Biochemist: This site mixes exposed strand backbone, which needs hydrogen-bond partners, with greasy side chains and charged loops. How does one small protein satisfy all three? The target is an archaeal TiaS C-terminal zinc ribbon domain-containing protein, possibly just one domain of it.

Target sequence: MPEREFGSYAFAGEVTSDPYEIRGGHVFIEVSGIKCAAFEPTKKFRNVIRKLRKGDFVEVYGGYKKGVLNLEKIRIIKLNEAERRNPICDNCGRRMESMGRGKGFRCRKCGERKMYREIVRIERDLSPGFYEVPPSARRHLAMPLARLFRREVSEQEAFRSP

The starting minibinder, 79 residues long: WVLFYIILHVKIKKKGKKLYIYIYIIYHKDDDDDEQLKIAKEIISKIMKHEFKKAGLKLSSSQLSSVYSKLKKKMKKLK

Predicted complex (target, then binder):
Amino acid sequence: MPEREFGSYAFAGEVTSDPYEIRGGHVFIEVSGIKCAAFEPTKKFRNVIRKLRKGDFVEVYGGYKKGVLNLEKIRIIKLNEAERRNPICDNCGRRMESMGRGKGFRCRKCGERKMYREIVRIERDLSPGFYEVPPSARRHLAMPLARLFRREVSEQEAFRSP
Amino acid sequence: WVLFYIILHVKIKKKGKKLYIYIYIIYHKDDDDDEQLKIAKEIISKIMKHEFKKAGLKLSSSQLSSVYSKLKKKMKKLK
């Protein structure tokens, strides 16, 4: 039996790695520990993937081959808008220096100490919503975005792909 | 070429923790069931291992087998 090239899968999960690129312009992320790839032919779709951050919550769609989900669609459900930064020294106004894992932070100038990083709100150049590859790169999608938004997904829903 | 969505819900409630895992499998009725099942099991295993580790819960083989059985049952109903 020839290996099936049209297996399509979807799941929701947390982005567990920051995006990275390898040669050829392919962009990778991990979602719930599963490697996902936006290949170079997906063009502008890769830009959406490049803007993801660890902690984002997404739903990914694509063909699964050799341990990699080849992305054809993504739903951005919730964006992580928090970033941990070294604290600011109350006396000097300078970013404090880490003293090692679990040892807190110290101001290099005055010696003030703090135990915890600050949480800072980060503005995201990305919006929740659905994003899909251009039609020229779409080979394995079972349902276009327009139909997905108008129909509730069920385990018995049949869809015929031309 | 006939496609179906199979939705798997995994709900774990243990020691004050609640874990909900939702997995969507696009099932191709005309394709080889054994190969589809093999790939789906791989995806399910990776997702469950990650989510259990994140929640600080231990994933048992019986929990995995239970989800695999649900998948097989739903695939059989779509024949």

Structural biologist: Every structure and effect on binding here is computed, not measured. The binder's second strand pairs with the target's backbone at Ser8 and Ala10, while its first helix covers the target's Tyr9, Phe11, Ile34 and Tyr64.

Biochemist: What does W1D+E42D do?

Structural biologist: The binder's terminal Trp1 grazes target Pro162, and its helical Glu42 lies against target Tyr64 with a hydrogen bond. The mutant scores above the start and becomes the running best. Asp1 has no stable partner, while Asp42 keeps both interactions with Tyr64. The binder shifts, losing contacts with target Met143 and Arg4, so the contacts don't explain the gain, and neither change can take sole credit.

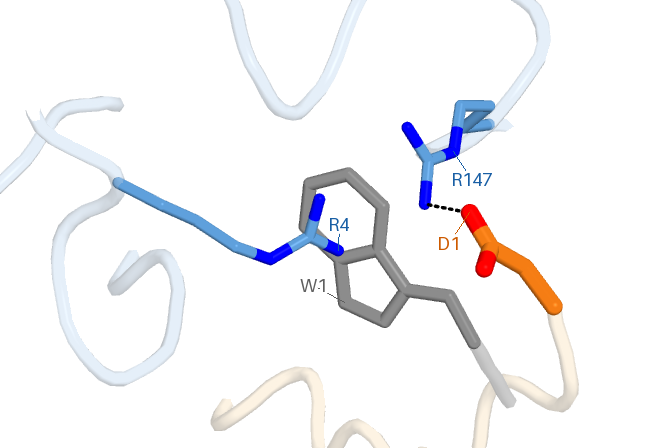
W1D near target Arg4 and Arg147, with the old binder laid onto the new pose, the old side chain gray, the new one orange and target residues blue. Throughout, dashed lines are the polar contacts of just the one model drawn; only those that persist from model to model count as bonds in the text.

Biochemist: And I25E+I43V?

Structural biologist: Binder Ile25, on the second strand, rests on target Tyr9, and Ile43, on the helix, nestles among target Tyr9, Phe11, Ile34 and Tyr64. This pair scores far below the running best, and the binder can't be placed reliably. Adding charge while trimming a side chain probably disrupts that hydrophobic cluster, though the two effects can't be separated.

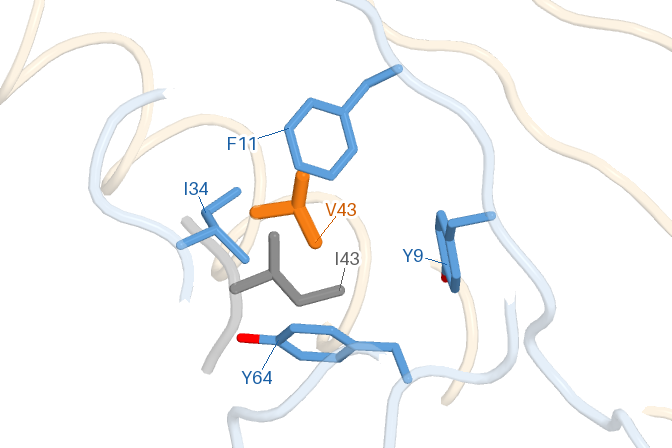
I43V with target Tyr9, Phe11, Ile34 and Tyr64.

Biochemist: What about I47V?

Structural biologist: Ile47, a turn along the binder's helix, touches target Phe11 and Ile34. Valine scores below it. Both contacts survive, but the binder moves and its Glu35 leaves target Phe6. Isoleucine's extra carbon likely fills this patch better.

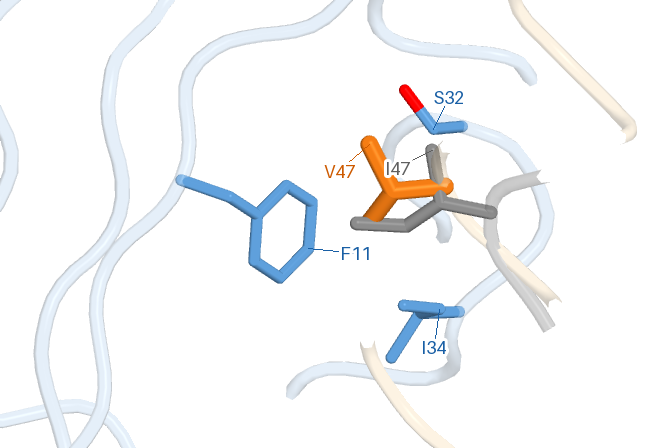
I47V with target Phe11, Ser32 and Ile34.

Biochemist: How does D1S+I7V fare?

Structural biologist: Neither the binder's Asp1 nor its first-strand Ile7 has a steady partner. The mutant scores below the running best. In a shifted pose, Ser1 brushes target Arg4, Val7 brushes target Glu155 and Gln156, and binder Tyr5 gains target Met143, Leu148 and Arg151. Added contacts evidently needn't improve a design, and the cause of the drop is unclear.

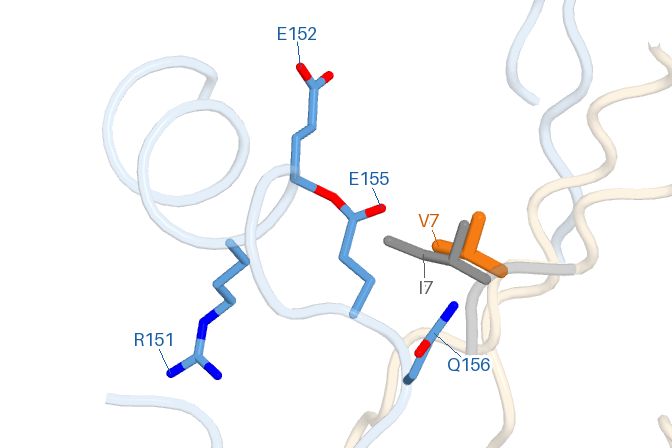
I7V with target Arg151, Glu152, Glu155 and Gln156.

Biochemist: What happens with L19V?

Structural biologist: Leu19, on the binder's second strand, makes no lasting target contact. Valine scores above it and is carried forward. It has no steady partner either, but the pose adjusts and binder Asp31 regains a salt bridge to target Arg4. Beta-branched residues favor strands, so the benefit may come through the binder's own fold.

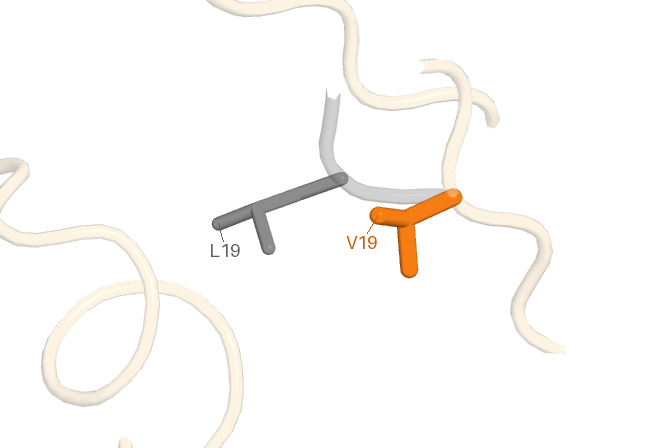
L19V, with no target residue close enough to draw.

Biochemist: And Y24L, along the same strand?

Structural biologist: Binder Tyr24 sits against target Ala10, and their backbones are hydrogen-bonded. The mutant scores above the running best and replaces it. Leu24 keeps those interactions and adds target Leu148 and Phe149, suggesting that leucine fits this greasy spot better than a long, polar-tipped ring. The binder also resettles, reaching target Leu141, Glu152 and Phe159 while giving up some packing on Ser8 and Phe6.

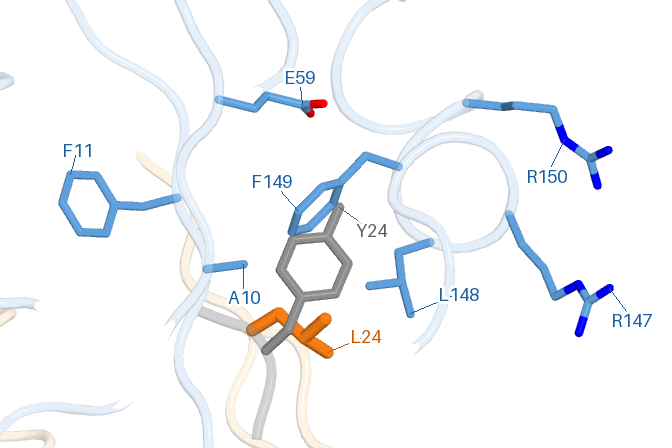
Y24L with target residues including Ala10, Leu148 and Phe149.

Biochemist: What about its neighbor, with I25F?

Structural biologist: Binder Ile25 leans on target Tyr9. With phenylalanine there, the design scores below the running best. The ring still meets Tyr9, and binder Ile26 regains packing on target Ser8, but contacts with target Phe11, Leu141 and Ser161 are lost elsewhere. The bulkier side chain may crowd the neighboring packing.

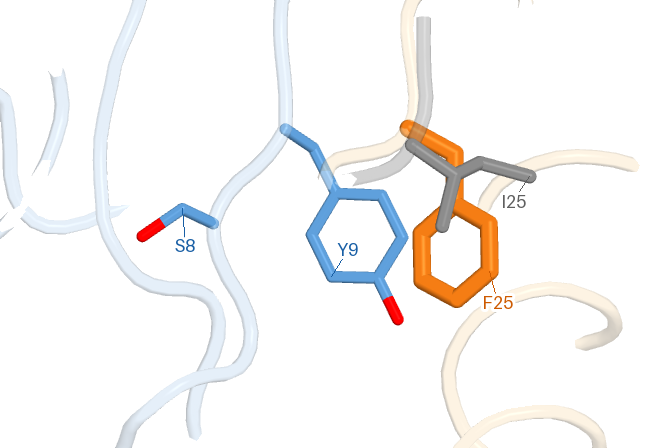
I25F with target Ser8 and Tyr9.

Biochemist: What does Y5R do?

Structural biologist: Tyr5, on the binder's first strand, lies against target Met143 and Leu148. Arginine scores below it and finds no stable partner, while other binder residues let go of target Glu152 and Phe159. A charged group is probably a poor substitute for a ring on those nonpolar side chains.

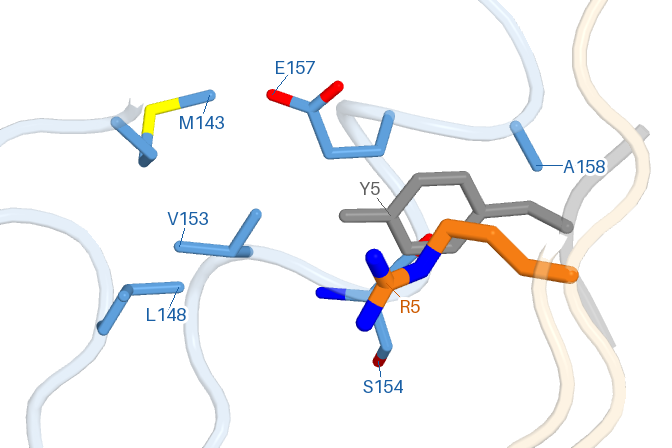
Y5R with target residues including Met143 and Leu148.

Biochemist: And K18I?

Structural biologist: Lys18, on the binder's second strand, rests on target Phe159 and hydrogen-bonds to the target's backbone there and at Ser161. This mutant scores below the running best. Ile18 holds no contact, and the shifted binder loses further packing on target Glu152 and Phe159. Isoleucine's side chain cannot donate hydrogen bonds, which plausibly accounts for the drop.

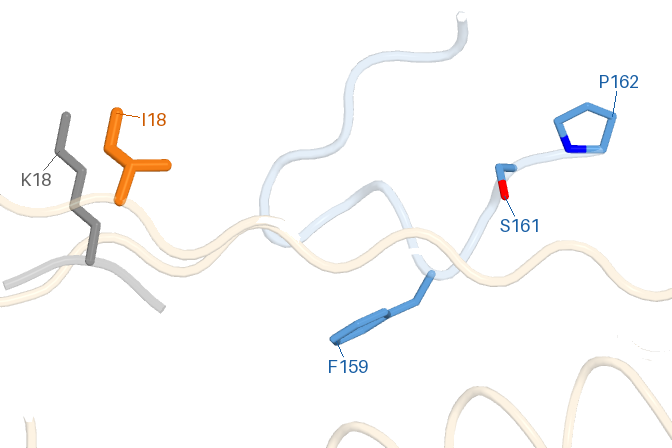
K18I with target Phe159, Ser161 and Pro162.

Biochemist: How about H50Q, on the helix?

Structural biologist: Binder His50 touches the target's loop residues Thr16 and Ser32. Glutamine scores below histidine here. It keeps both partners and adds target Gly33, while distant binder lysines lose contacts with target Phe159. The local contacts offer no clear explanation.

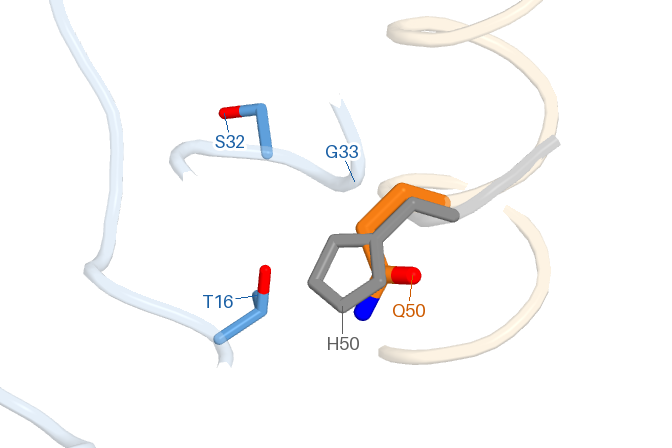
H50Q with target Thr16, Ser32 and Gly33.

Biochemist: What comes of L24I+I47D?

Structural biologist: Binder Leu24 pairs with target Ala10 and meets Leu148 and Phe149, while binder Ile47 covers target Phe11, Ser32 and Ile34. Together the changes score far below the running best, leaving no trustworthy pose. Burying aspartate in a hydrophobic patch is the likelier culprit, given that even valine falls short there, but L24I may contribute.

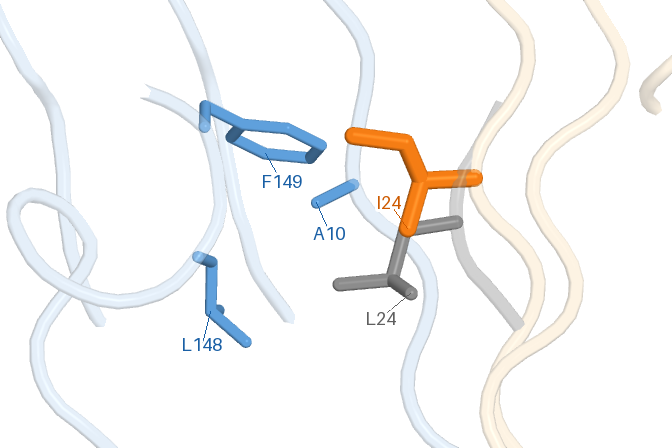
L24I with target Ala10, Leu148 and Phe149, the mutant laid onto the earlier design's pose.

Biochemist: And Y20Q+E35K?

Structural biologist: Tyr20, on the binder's second strand, touches target Gln156 and Phe159, with a backbone hydrogen bond to the former. Glu35, on its helix, rests on target Phe6. The pair scores above the running best, and both changes are kept. Gln20 has no steady contact, but Lys35 forms a salt bridge with target Glu3. Binder Gln36 and Ala40 gain hydrogen bonds to target Phe6 and Tyr9, and binder Asp31 settles against target Arg4. These gains may outweigh the packing lost at target Glu152 and Phe159, though neither change is isolated.

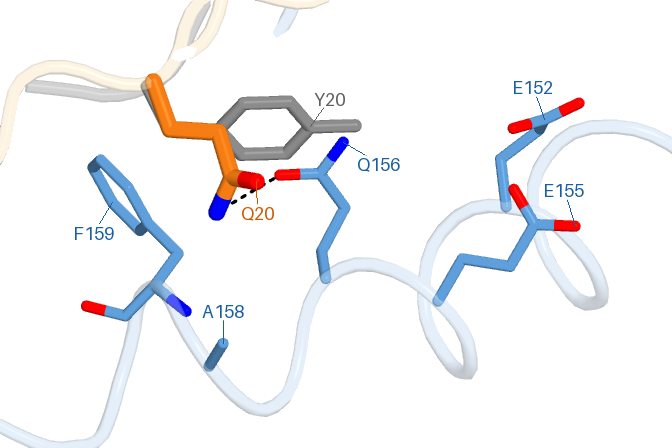
Y20Q with target Glu152, Glu155, Gln156, Ala158 and Phe159.

Biochemist: What does I25V do?

Structural biologist: Binder Ile25 still sits on target Tyr9. Valine scores about level with it, so isoleucine stays. Val25 keeps that contact, and binder His28 gains a hydrogen bond to target Arg4. Set beside the phenylalanine and glutamate mutants, this suggests a preference for a compact, beta-branched, nonpolar residue.

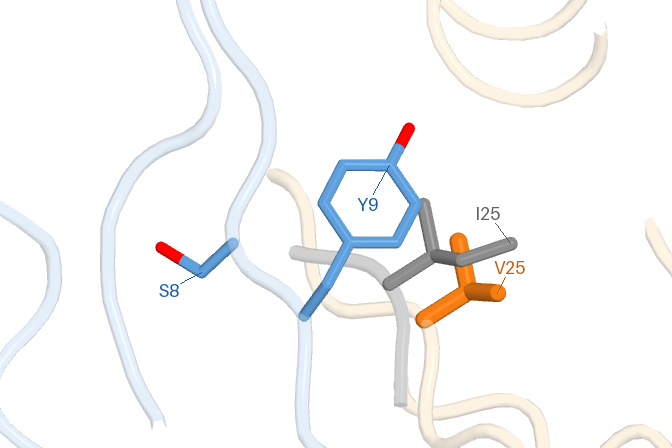
I25V with target Ser8 and Tyr9.

Biochemist: How about K35F?

Structural biologist: Binder Lys35 makes the salt bridge to target Glu3. The mutant scores about the same as the running best and isn't adopted. In a shifted pose, Phe35 lies against target Glu5. Either that packing compensates or the salt bridge contributes little.

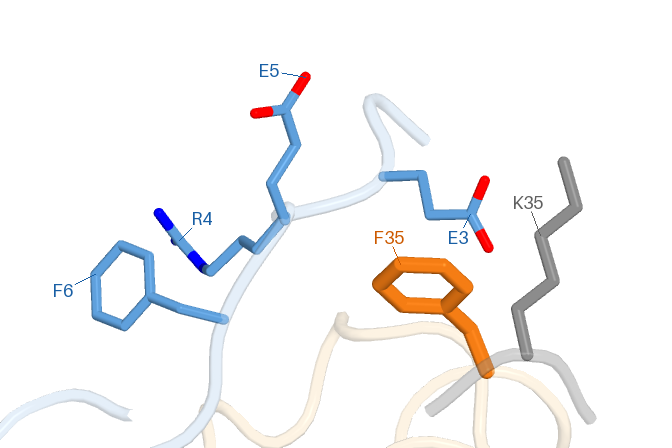
K35F with target Glu3, Arg4, Glu5 and Phe6.

Biochemist: What happens with I21V+A40S?

Structural biologist: The binder's second-strand Ile21 has no regular partner, while its helical Ala40 meets target Tyr9 through packing and a backbone hydrogen bond. The result scores below the running best. Val21 stays unengaged, and Ser40 keeps Tyr9 and adds target Tyr64, but the binder moves and loses contacts with target Arg4 and Phe6. Serine may suit this packed helical position less well, though I21V could also be responsible.

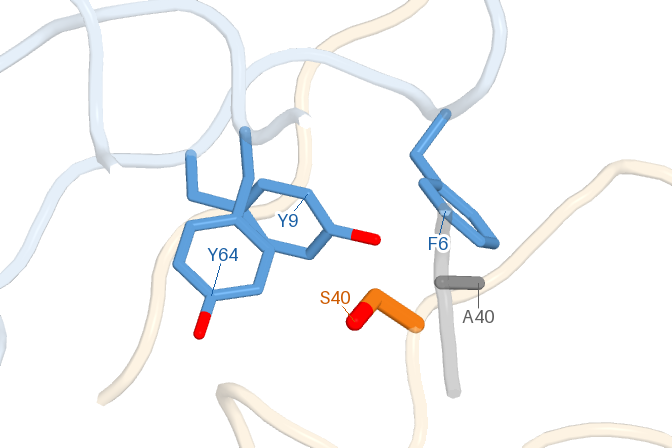
A40S with target Phe6, Tyr9 and Tyr64.

Biochemist: And L3Y+Q36V?

Structural biologist: The binder's first-strand Leu3 now has no steady contact, and its helical Gln36 hydrogen-bonds to the backbone of target Phe6. This mutant scores roughly even with the running best, which stays. Tyr3 finds no partner, while Val36 rests against Phe6. Other helix residues gain packing on target Phe6 and Tyr64, but packing on target Arg4 and the hydrogen bond to Tyr9 are lost. The gains and losses may simply cancel.

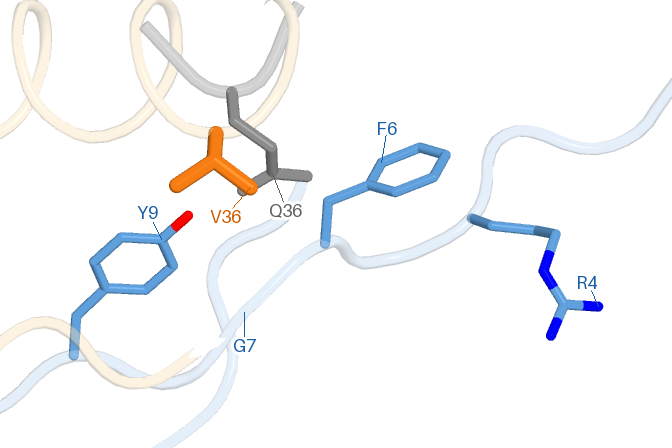
Q36V with target Arg4, Phe6, Gly7 and Tyr9.

Biochemist: Which design is best overall?

Structural biologist: The one carrying W1D+L19V+Y20Q+Y24L+E35K+E42D. It scores far above the start, and its interface is predicted with confidence.

Its sequence: DVLFYIILHVKIKKKGKKVQIYILIIYHKDDDDDKQLKIAKDIISKIMKHEFKKAGLKLSSSQLSSVYSKLKKKMKKLK

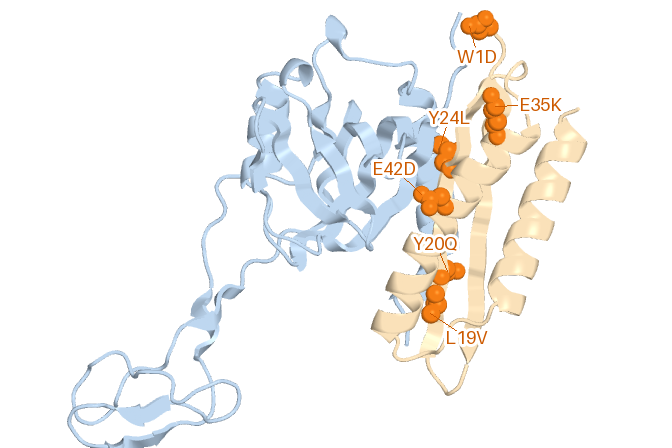
The whole final complex, with the target pale blue, the binder pale orange and side chains that differ from the start as orange spheres.

Biochemist: So what does this target want from a binder?

Structural biologist: The predictions favor a paired strand beside a helix with a hydrophobic face. On the strand, binder positions 24 and 26 bond to the backbone of target Ala10 and Ser8, with leucine at 24 reaching target Leu148 and isoleucine or valine at 25 on target Tyr9. Valine is favored at binder position 19, outside the interface.

On the helix, binder Ile39, Ala40, Ile43 and Ile47 cover target Phe6, Tyr9, Phe11, Ile34 and Tyr64. The rim is polar: binder Asp42 and Lys46 hydrogen-bond to target Tyr64, binder His50 and Glu51 meet target Ser32, and binder Asp31, Lys35 and Lys54 pair with target Arg4, Glu3 and Glu14, although position 35 also accepts phenylalanine.

In the binder, the predictions disfavor a ring at 25, a smaller residue at 47 and glutamine at 50, as well as arginine at 5 or isoleucine at 18 when those positions engage the target. Above all, they argue against acidic residues in the hydrophobic face, a feature of both double mutants that fall furthest.